# Substitutions in an antibody Fv designed against a Ruminococcus albus leucine-rich repeat-containing protein

Target sequence: MPSSLRELSAGAFANTSIKEIELPEGMTKIDDFAFAFSYQLEKVTLPDSIEEIDEGAFYSCPKLKEINVPEGLKKIRSNAFVKSGLSDEQKQAFFDKAEEVK

Starting Fv, numbered sequentially along each chain: VH: QVQLVQSGAEVKKPGSSVKVSCKASGGSIKDYIISWVRQAPGQGLEWMGGIILLLGRTNYAQKFQGRVTITADESTSTAYMELSSLRSEDTAVYYCARLYDYDEDDSEPGAIALDIWGQGTTVTVSS VL: QSALTQPASVSASPGQSITISCTGTSSDIGGSNSVSWYQQHPGKAPKLLIFDVSKRASGVSHRFSGSKSGNTASLTISGLQAEDEADYYCSSRDKFFGVVFGTGTKVTVL

Folding the sequences together gives this model.
Amino acid sequence: MPSSLRELSAGAFANTSIKEIELPEGMTKIDDFAFAFSYQLEKVTLPDSIEEIDEGAFYSCPKLKEINVPEGLKKIRSNAFVKSGLSDEQKQAFFDKAEEVK
Amino acid sequence: QVQLVQSGAEVKKPGSSVKVSCKASGGSIKDYIISWVRQAPGQGLEWMGGIILLLGRTNYAQKFQGRVTITADESTSTAYMELSSLRSEDTAVYYCARLYDYDEDDSEPGAIALDIWGQGTTVTVSS
Amino acid sequence: QSALTQPASVSASPGQSITISCTGTSSDIGGSNSVSWYQQHPGKAPKLLIFDVSKRASGVSHRFSGSKSGNTASLTISGLQAEDEADYYCSSRDKFFGVVFGTGTKVTVL
Repeated sequence: MPSSLRELSAGAFANTSIKEIELPEGMTKIDDFAFAFSYQLEKVTLPDSIEEIDEGAFYSCPKLKEINVPEGLKKIRSNAFVKSGLSDEQKQAFFDKAEEVK
Repeated sequence: QVQLVQSGAEVKKPGSSVKVSCKASGGSIKDYIISWVRQAPGQGLEWMGGIILLLGRTNYAQKFQGRVTITADESTSTAYMELSSLRSEDTAVYYCARLYDYDEDDSEPGAIALDIWGQGTTVTVSS
Repeated sequence: QSALTQPASVSASPGQSITISCTGTSSDIGGSNSVSWYQQHPGKAPKLLIFDVSKRASGVSHRFSGSKSGNTASLTISGLQAEDEADYYCSSRDKFFGVVFGTGTKVTVL
């Protein structure tokens, strides 16, 4: 799974105890499982430069309740938020924003 | 209480494949992460791989990459592990087990352990 | 990920206490609360004893306790009984959902 300076690498924050994170402007992609199994994660701030959110990026983040929809979002996997703390309405906001949902 | 029931013992020749099933009784495995663990005679436990059923996502131990395939059929609540190109050193007991990801009865959520194990399937590879 | 290191065997008399070590690295035991312990009697599937370092699984005797310090987790069996004679494995979860087992410890009750 490739990574770049503008991508959050696959599993980069998997199984982390971080409660809160703000991703830097210019980042474009959140790769597979980037935050998976982050049981303490409550809040994520996404820069509007985010274009893609990949498979299981926030899988099993049960405390995650605060996350913004990036204005630049193009693609998202339908399973990005499985077992997250997000409501169906919050997930739908991402899916409505994206040009492509896979 | 959910139980994992595995298929019966197999005797195989070198070079062949074996497919072991793991069926949940008393419930669905839809939300499970199923792992496969083997144990050669007199040896320790060795994780082979697993699948997150909600995602259909597999992860394999490097040692088995290219020889192991893990699948699941949600409609029958059954997971499968297929190991190809069998050798005598693949003689072992093969277990399926649920990797507990979150327990509604737990005050703090988290993936923690292999909490439910199948009874094991003995695979013997001999010429 | 290499296997976690355990002593090959430990023995003691009934009523004594024993401690089994499980040594890893800062990236597994040292940095994770996912440490678990399993008991396996001959011919049987492993059984979960301890999860999240120190929490007992349902129905497990309070004689079993778990802890960790630095890169080493420990299982303590107090008041050793004949049925405690078994193999014991620690484990830790890797970065995704893979599992790393310890090398295993045979406990003998004298």

All structures and outcomes below were computed, and none has been checked by experiment.

## CDR-H3 and the light-chain loops

With heavy Y100K in place, recognition of the target was predicted to improve. The CDR-H3 tyrosine had made no consistent contact, and the lysine only grazed target Y39, so any benefit was probably indirect. Light R93 shifted from target N15 and F37 to A14 and the G11 backbone, while light D52 gained a hydrogen bond to target N15. This variant became the parent.

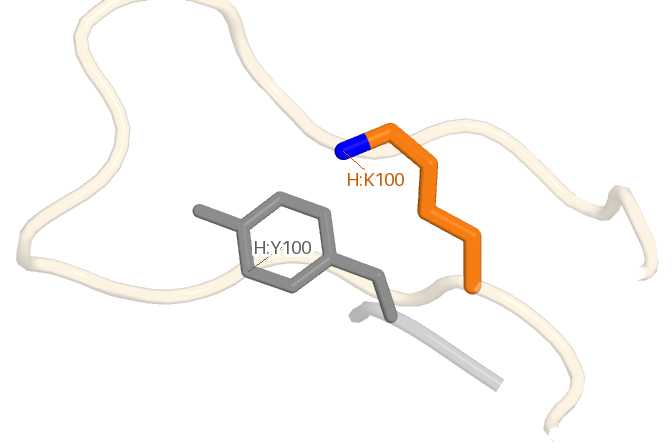
Heavy Y100K, with the old side chain in gray and the new one in orange; target residues, blue in these close-ups, were too distant to be drawn here. The close-ups each come from a single predicted structure, whose polar contacts are dashed; the text goes by what most predictions agree on, which may be fewer bonds.

For heavy Y102G + light S34R + light R93K, modelled binding was steady. Glycine gave up the tyrosine's packing on target Y39 and P62, light R34 lost the serine's hydrogen bond to target N15, and light K93 lay against N15 instead of A14. The Fv shifted, and new packing by heavy I52, R57 and E104 may have offset the losses. The parent was retained.

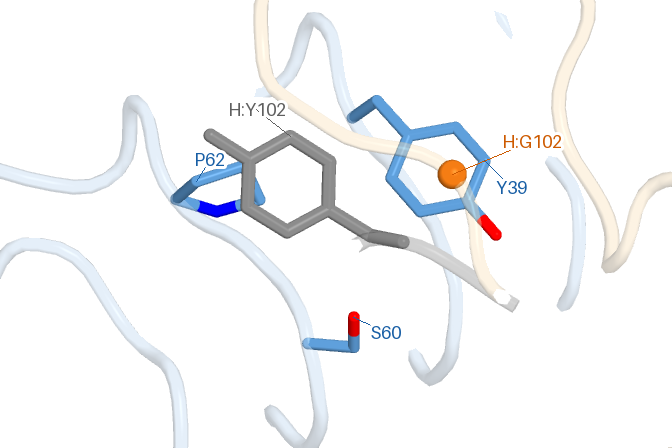
Heavy Y102G with target Y39, S60 and P62.

The heavy D101N substitution sharply reduced predicted affinity and was set aside. In CDR-H3, the aspartate had packed on target F37, hydrogen-bonded to Y39 and S60, and formed a salt bridge with K83. The neutral amide engaged only Y39. In this parent, losing the charge apparently cost the surrounding contacts as well.

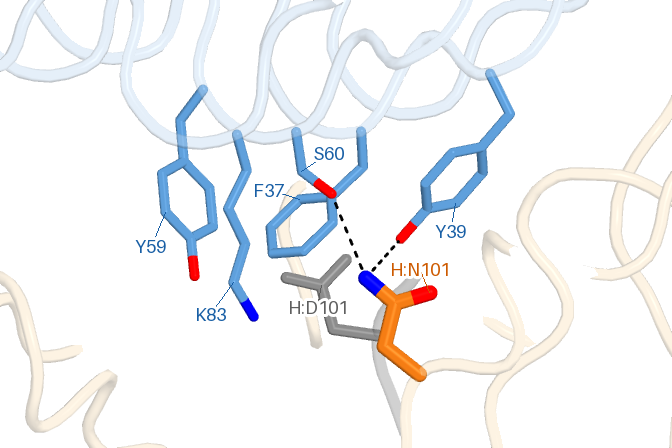
Heavy D101N with target F37, Y39, Y59, S60 and K83.

## CDR-H2 and CDR-L3

Following heavy L55F, the Fv was expected to bind more tightly. The CDR-H2 leucine had rested on target F33, Y59, N79 and V82, and phenylalanine kept these contacts while reaching E55 and G56. The broad ring probably covered this partly aromatic patch more fully, outweighing the loss of the salt bridge between heavy R57 and target E55. The variant became the new parent.

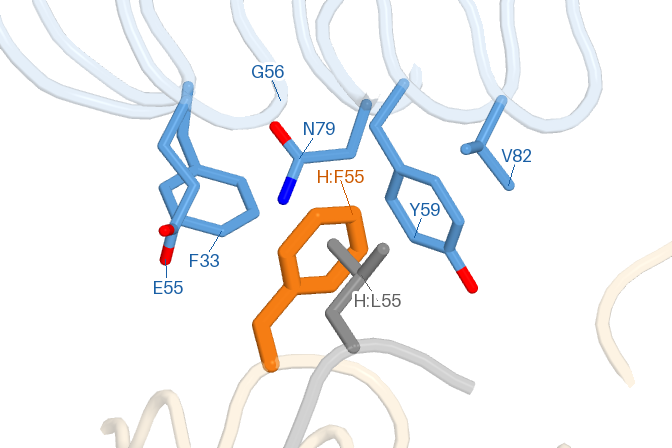
Heavy L55F with target F33, E55, G56, Y59, N79 and V82.

When light R93I was made, predicted recognition deteriorated markedly. In the current parent, this CDR-L3 arginine donated hydrogen bonds to the backbone of target A14 and F37 and packed against A14, N15 and Y39. Isoleucine, shorter and without a side-chain donor, only brushed N15, suggesting that the site favored reach and polarity. The arginine was kept.

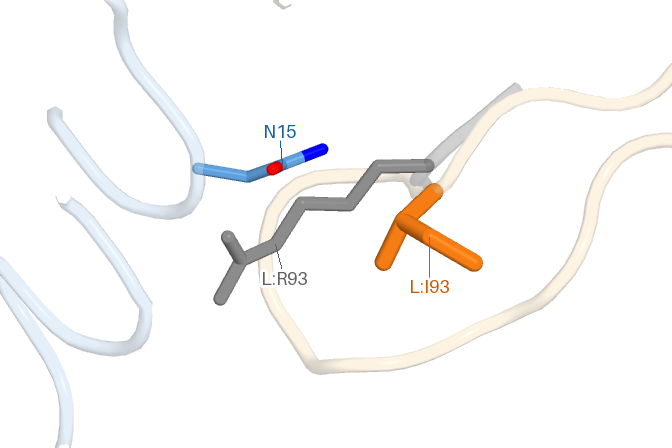
Light R93I with target N15, the parent being superimposed on the new pose.

## CDR-H3 and neighboring loops

For heavy P109L, computed binding was essentially level with that of the parent, which was retained. The CDR-H3 proline had packed on target P62 and K63, whereas leucine only skimmed Q40 and K63. The proline's packing therefore seemed to contribute little.

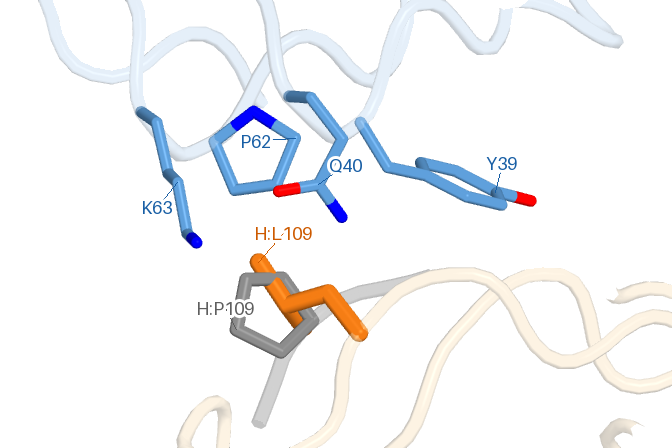
Heavy P109L with target Y39, Q40, P62 and K63.

The heavy A111E substitution was neutral with respect to predicted affinity and was not adopted. Glutamate turned the alanine's marginal contact with target Y39 into packing, but it found no salt bridge or hydrogen bond to reward its charge.

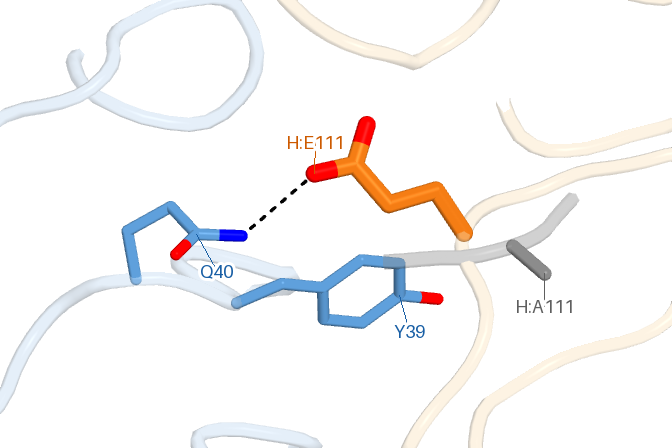
Heavy A111E with target Y39 and Q40.

Following heavy I33Y + heavy I112V + light F96H, the Fv was expected to bind much less tightly. Heavy Y33, in CDR-H1, still packed on target F37, but the smaller heavy V112 nearly lost contact with Y39. Light F96 had lain against target A10, F33 and F37, while the more polar histidine only grazed A10 and G11. Reduced hydrophobic packing was a plausible cause, although no single substitution could be blamed, and none was kept.

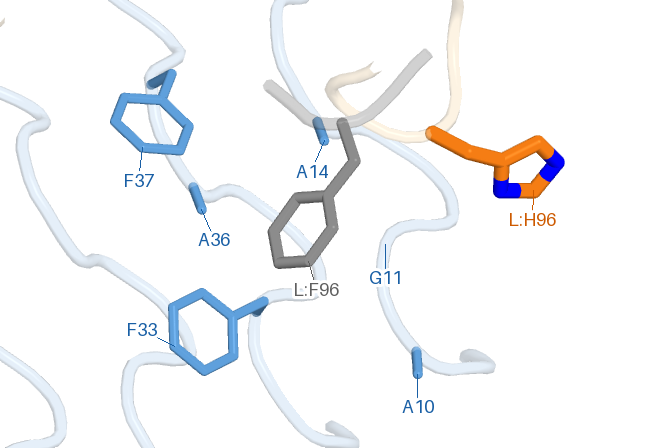
Light F96H with target A10, G11, A14, F33, A36 and F37.

With heavy D101E, modelled recognition continued about unaltered. Glutamate preserved the packing on target F37, the hydrogen bonds to Y39 and S60 and the salt bridge with K83, and added packing on Y39. The site evidently had room for a longer acid, but the parent stayed the same.

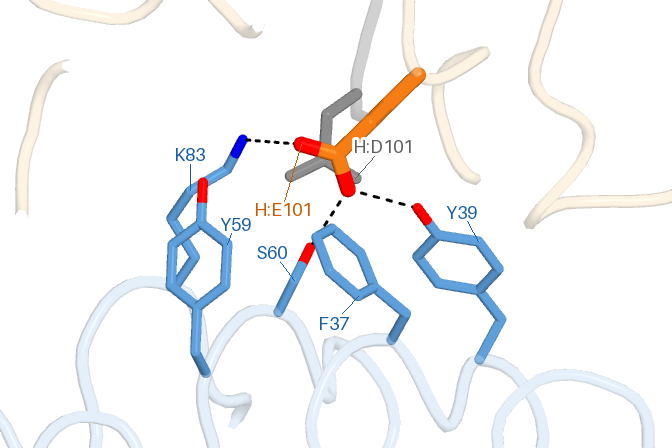
Heavy D101E with target F37, Y39, Y59, S60 and K83.

For heavy E104D, predicted binding was again steady. Neither acid made a lasting contact with the target from this CDR-H3 position, and the glutamate was retained.

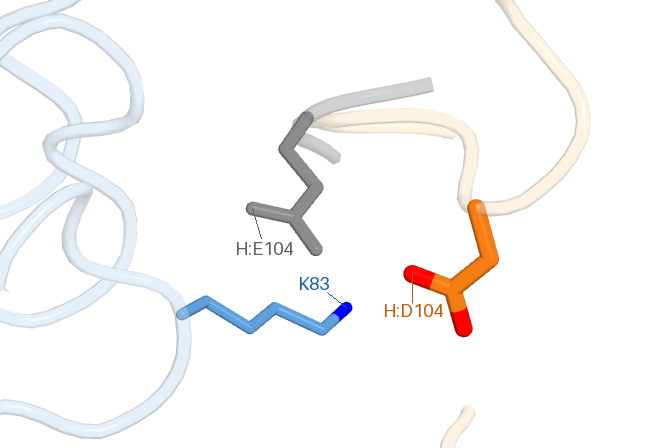
Heavy E104D with target K83, the parent being superimposed on the new pose.

## The light chain near target A10 and N15

The light S32T + light R93I + light F96L combination reduced predicted affinity and was not carried forward. Light I93 again lacked the arginine's hydrogen bonds to the target backbone, and light L96 kept target A10 and F33 but lost F37. In CDR-L1, light T32 preserved the serine's hydrogen bond to target N15 and added one to its backbone, and the I93 main chain also bonded to N15. These gains may explain why the decline was milder than with light R93I alone.

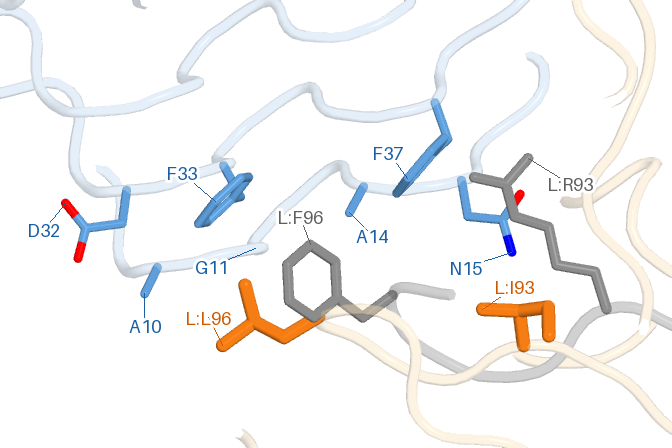
Light F96L and light R93I with target A10, G11, A14, N15, D32, F33 and F37.

Following heavy P109W + light S27L + light F97S, the Fv was expected to bind less tightly, so the parent stood. The tryptophan packed on target K63 but not P62, and light L27 lost a backbone hydrogen bond to target N15. Light S97 still met target F37, though with far less nonpolar surface than phenylalanine. Light R93 and F96 also lost hold of target A14 and A10, respectively, pointing to a loosened CDR-L3 without identifying the substitution responsible.

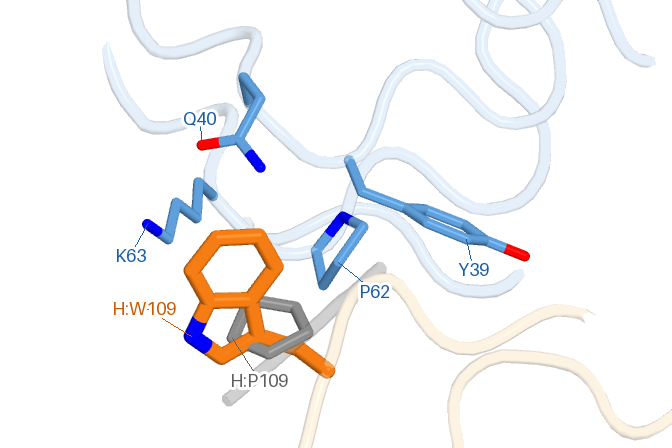
Heavy P109W with target Y39, Q40, P62 and K63.

## The heavy chain around target F37, Y39 and Y59

When heavy K30S + heavy D101N + heavy I112L was introduced, predicted recognition improved, and the variant became the parent. Heavy position 30 made no consistent contact as either residue. Heavy L112 packed on both target F37 and Y39, where isoleucine had reached only Y39. Heavy N101 again lost the salt bridge with target K83, but this time it kept F37, Y39 and S60 and gained a hydrogen bond to Y59. The charge thus appeared dispensable when the surrounding contacts held. Since both the parent and the accompanying substitutions differed from the earlier D101N variant, the gain could not be assigned to one change.

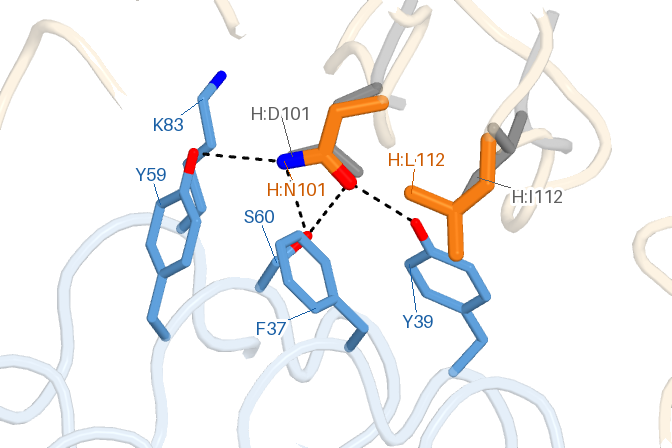
Heavy D101N and heavy I112L with target F37, Y39, Y59, S60 and K83.

For heavy L112R, computed binding was much lower. Arginine remained against target Y39 and formed a hydrogen bond to N15, but it lost F37, and heavy F55, heavy P109 and light R93 each gave up some packing. A long, charged side chain seemed a poor replacement for leucine against these aromatic rings, and leucine was kept.

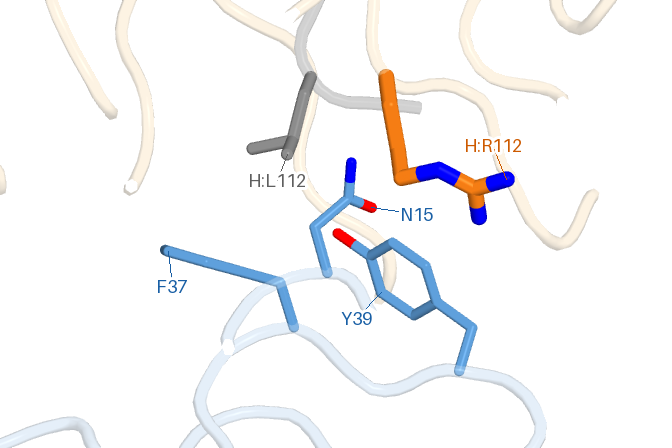
Heavy L112R with target N15, F37 and Y39.

The heavy F55L + heavy P109N + heavy L112V combination greatly reduced predicted affinity and was discarded. Heavy L55 no longer reached target E55 or G56, heavy N109 left target P62 and K63, and heavy V112 lost target F37. Both N109 and V112 made only glancing contact with target Y39. The Fv shifted, and heavy N101 also slipped off target F37. Smaller side chains at heavy 55 and 112 probably left both aromatic patches less well covered, though their effects were not separated.

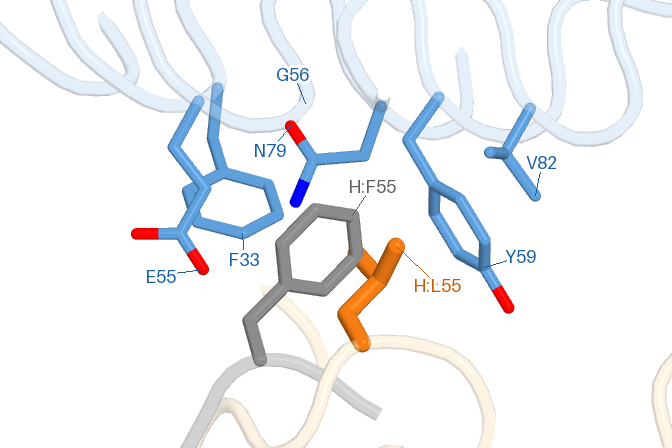
Heavy F55L with target F33, E55, G56, Y59, N79 and V82.

## The resulting interface

The best design carried heavy K30S + L55F + Y100K + D101N + I112L and an unchanged light chain. Its interface was modelled with confidence, and it was predicted to bind far better than the starting Fv.

Its sequence was: VH: QVQLVQSGAEVKKPGSSVKVSCKASGGSISDYIISWVRQAPGQGLEWMGGIILLFGRTNYAQKFQGRVTITADESTSTAYMELSSLRSEDTAVYYCARLKNYDEDDSEPGALALDIWGQGTTVTVSS VL: QSALTQPASVSASPGQSITISCTGTSSDIGGSNSVSWYQQHPGKAPKLLIFDVSKRASGVSHRFSGSKSGNTASLTISGLQAEDEADYYCSSRDKFFGVVFGTGTKVTVL

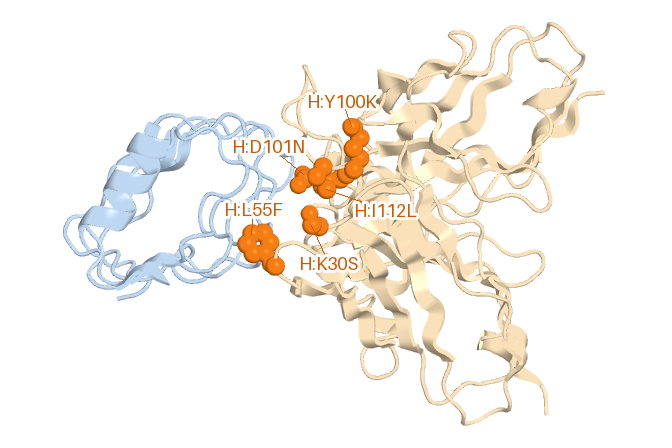
The whole final complex, with the target in pale blue, the Fv in pale orange and the side chains that differ from the start as orange spheres.

The predictions favored hydrophobic coverage of the target's exposed aromatic residues. Phenylalanine at heavy 55 suited the patch around target F33 and Y59, flanked by heavy I52 and by heavy R57, which paired with target D32. Target F37 was surrounded by heavy I33, I52 and L112 and light F96 and F97, with the leucine also covering target Y39.

Among polar positions, the models favored a side chain at heavy 101 that hydrogen-bonded to target Y39 and S60. Either acid served, whereas asparagine did so only in a suitable context. They also favored a long, basic residue at light 93 near target A14 and N15, and lysine over tyrosine at heavy 100, for reasons the contacts left unclear. Heavy 104, 109 and 111 tolerated the single substitutions tried without predicted gain.

The clearest choices to avoid were arginine at heavy 112, isoleucine at light 93 and leucine in place of heavy F55. Valine at heavy 112 and replacements of light F96 or F97 also appeared unfavorable, although they were seen only in combinations.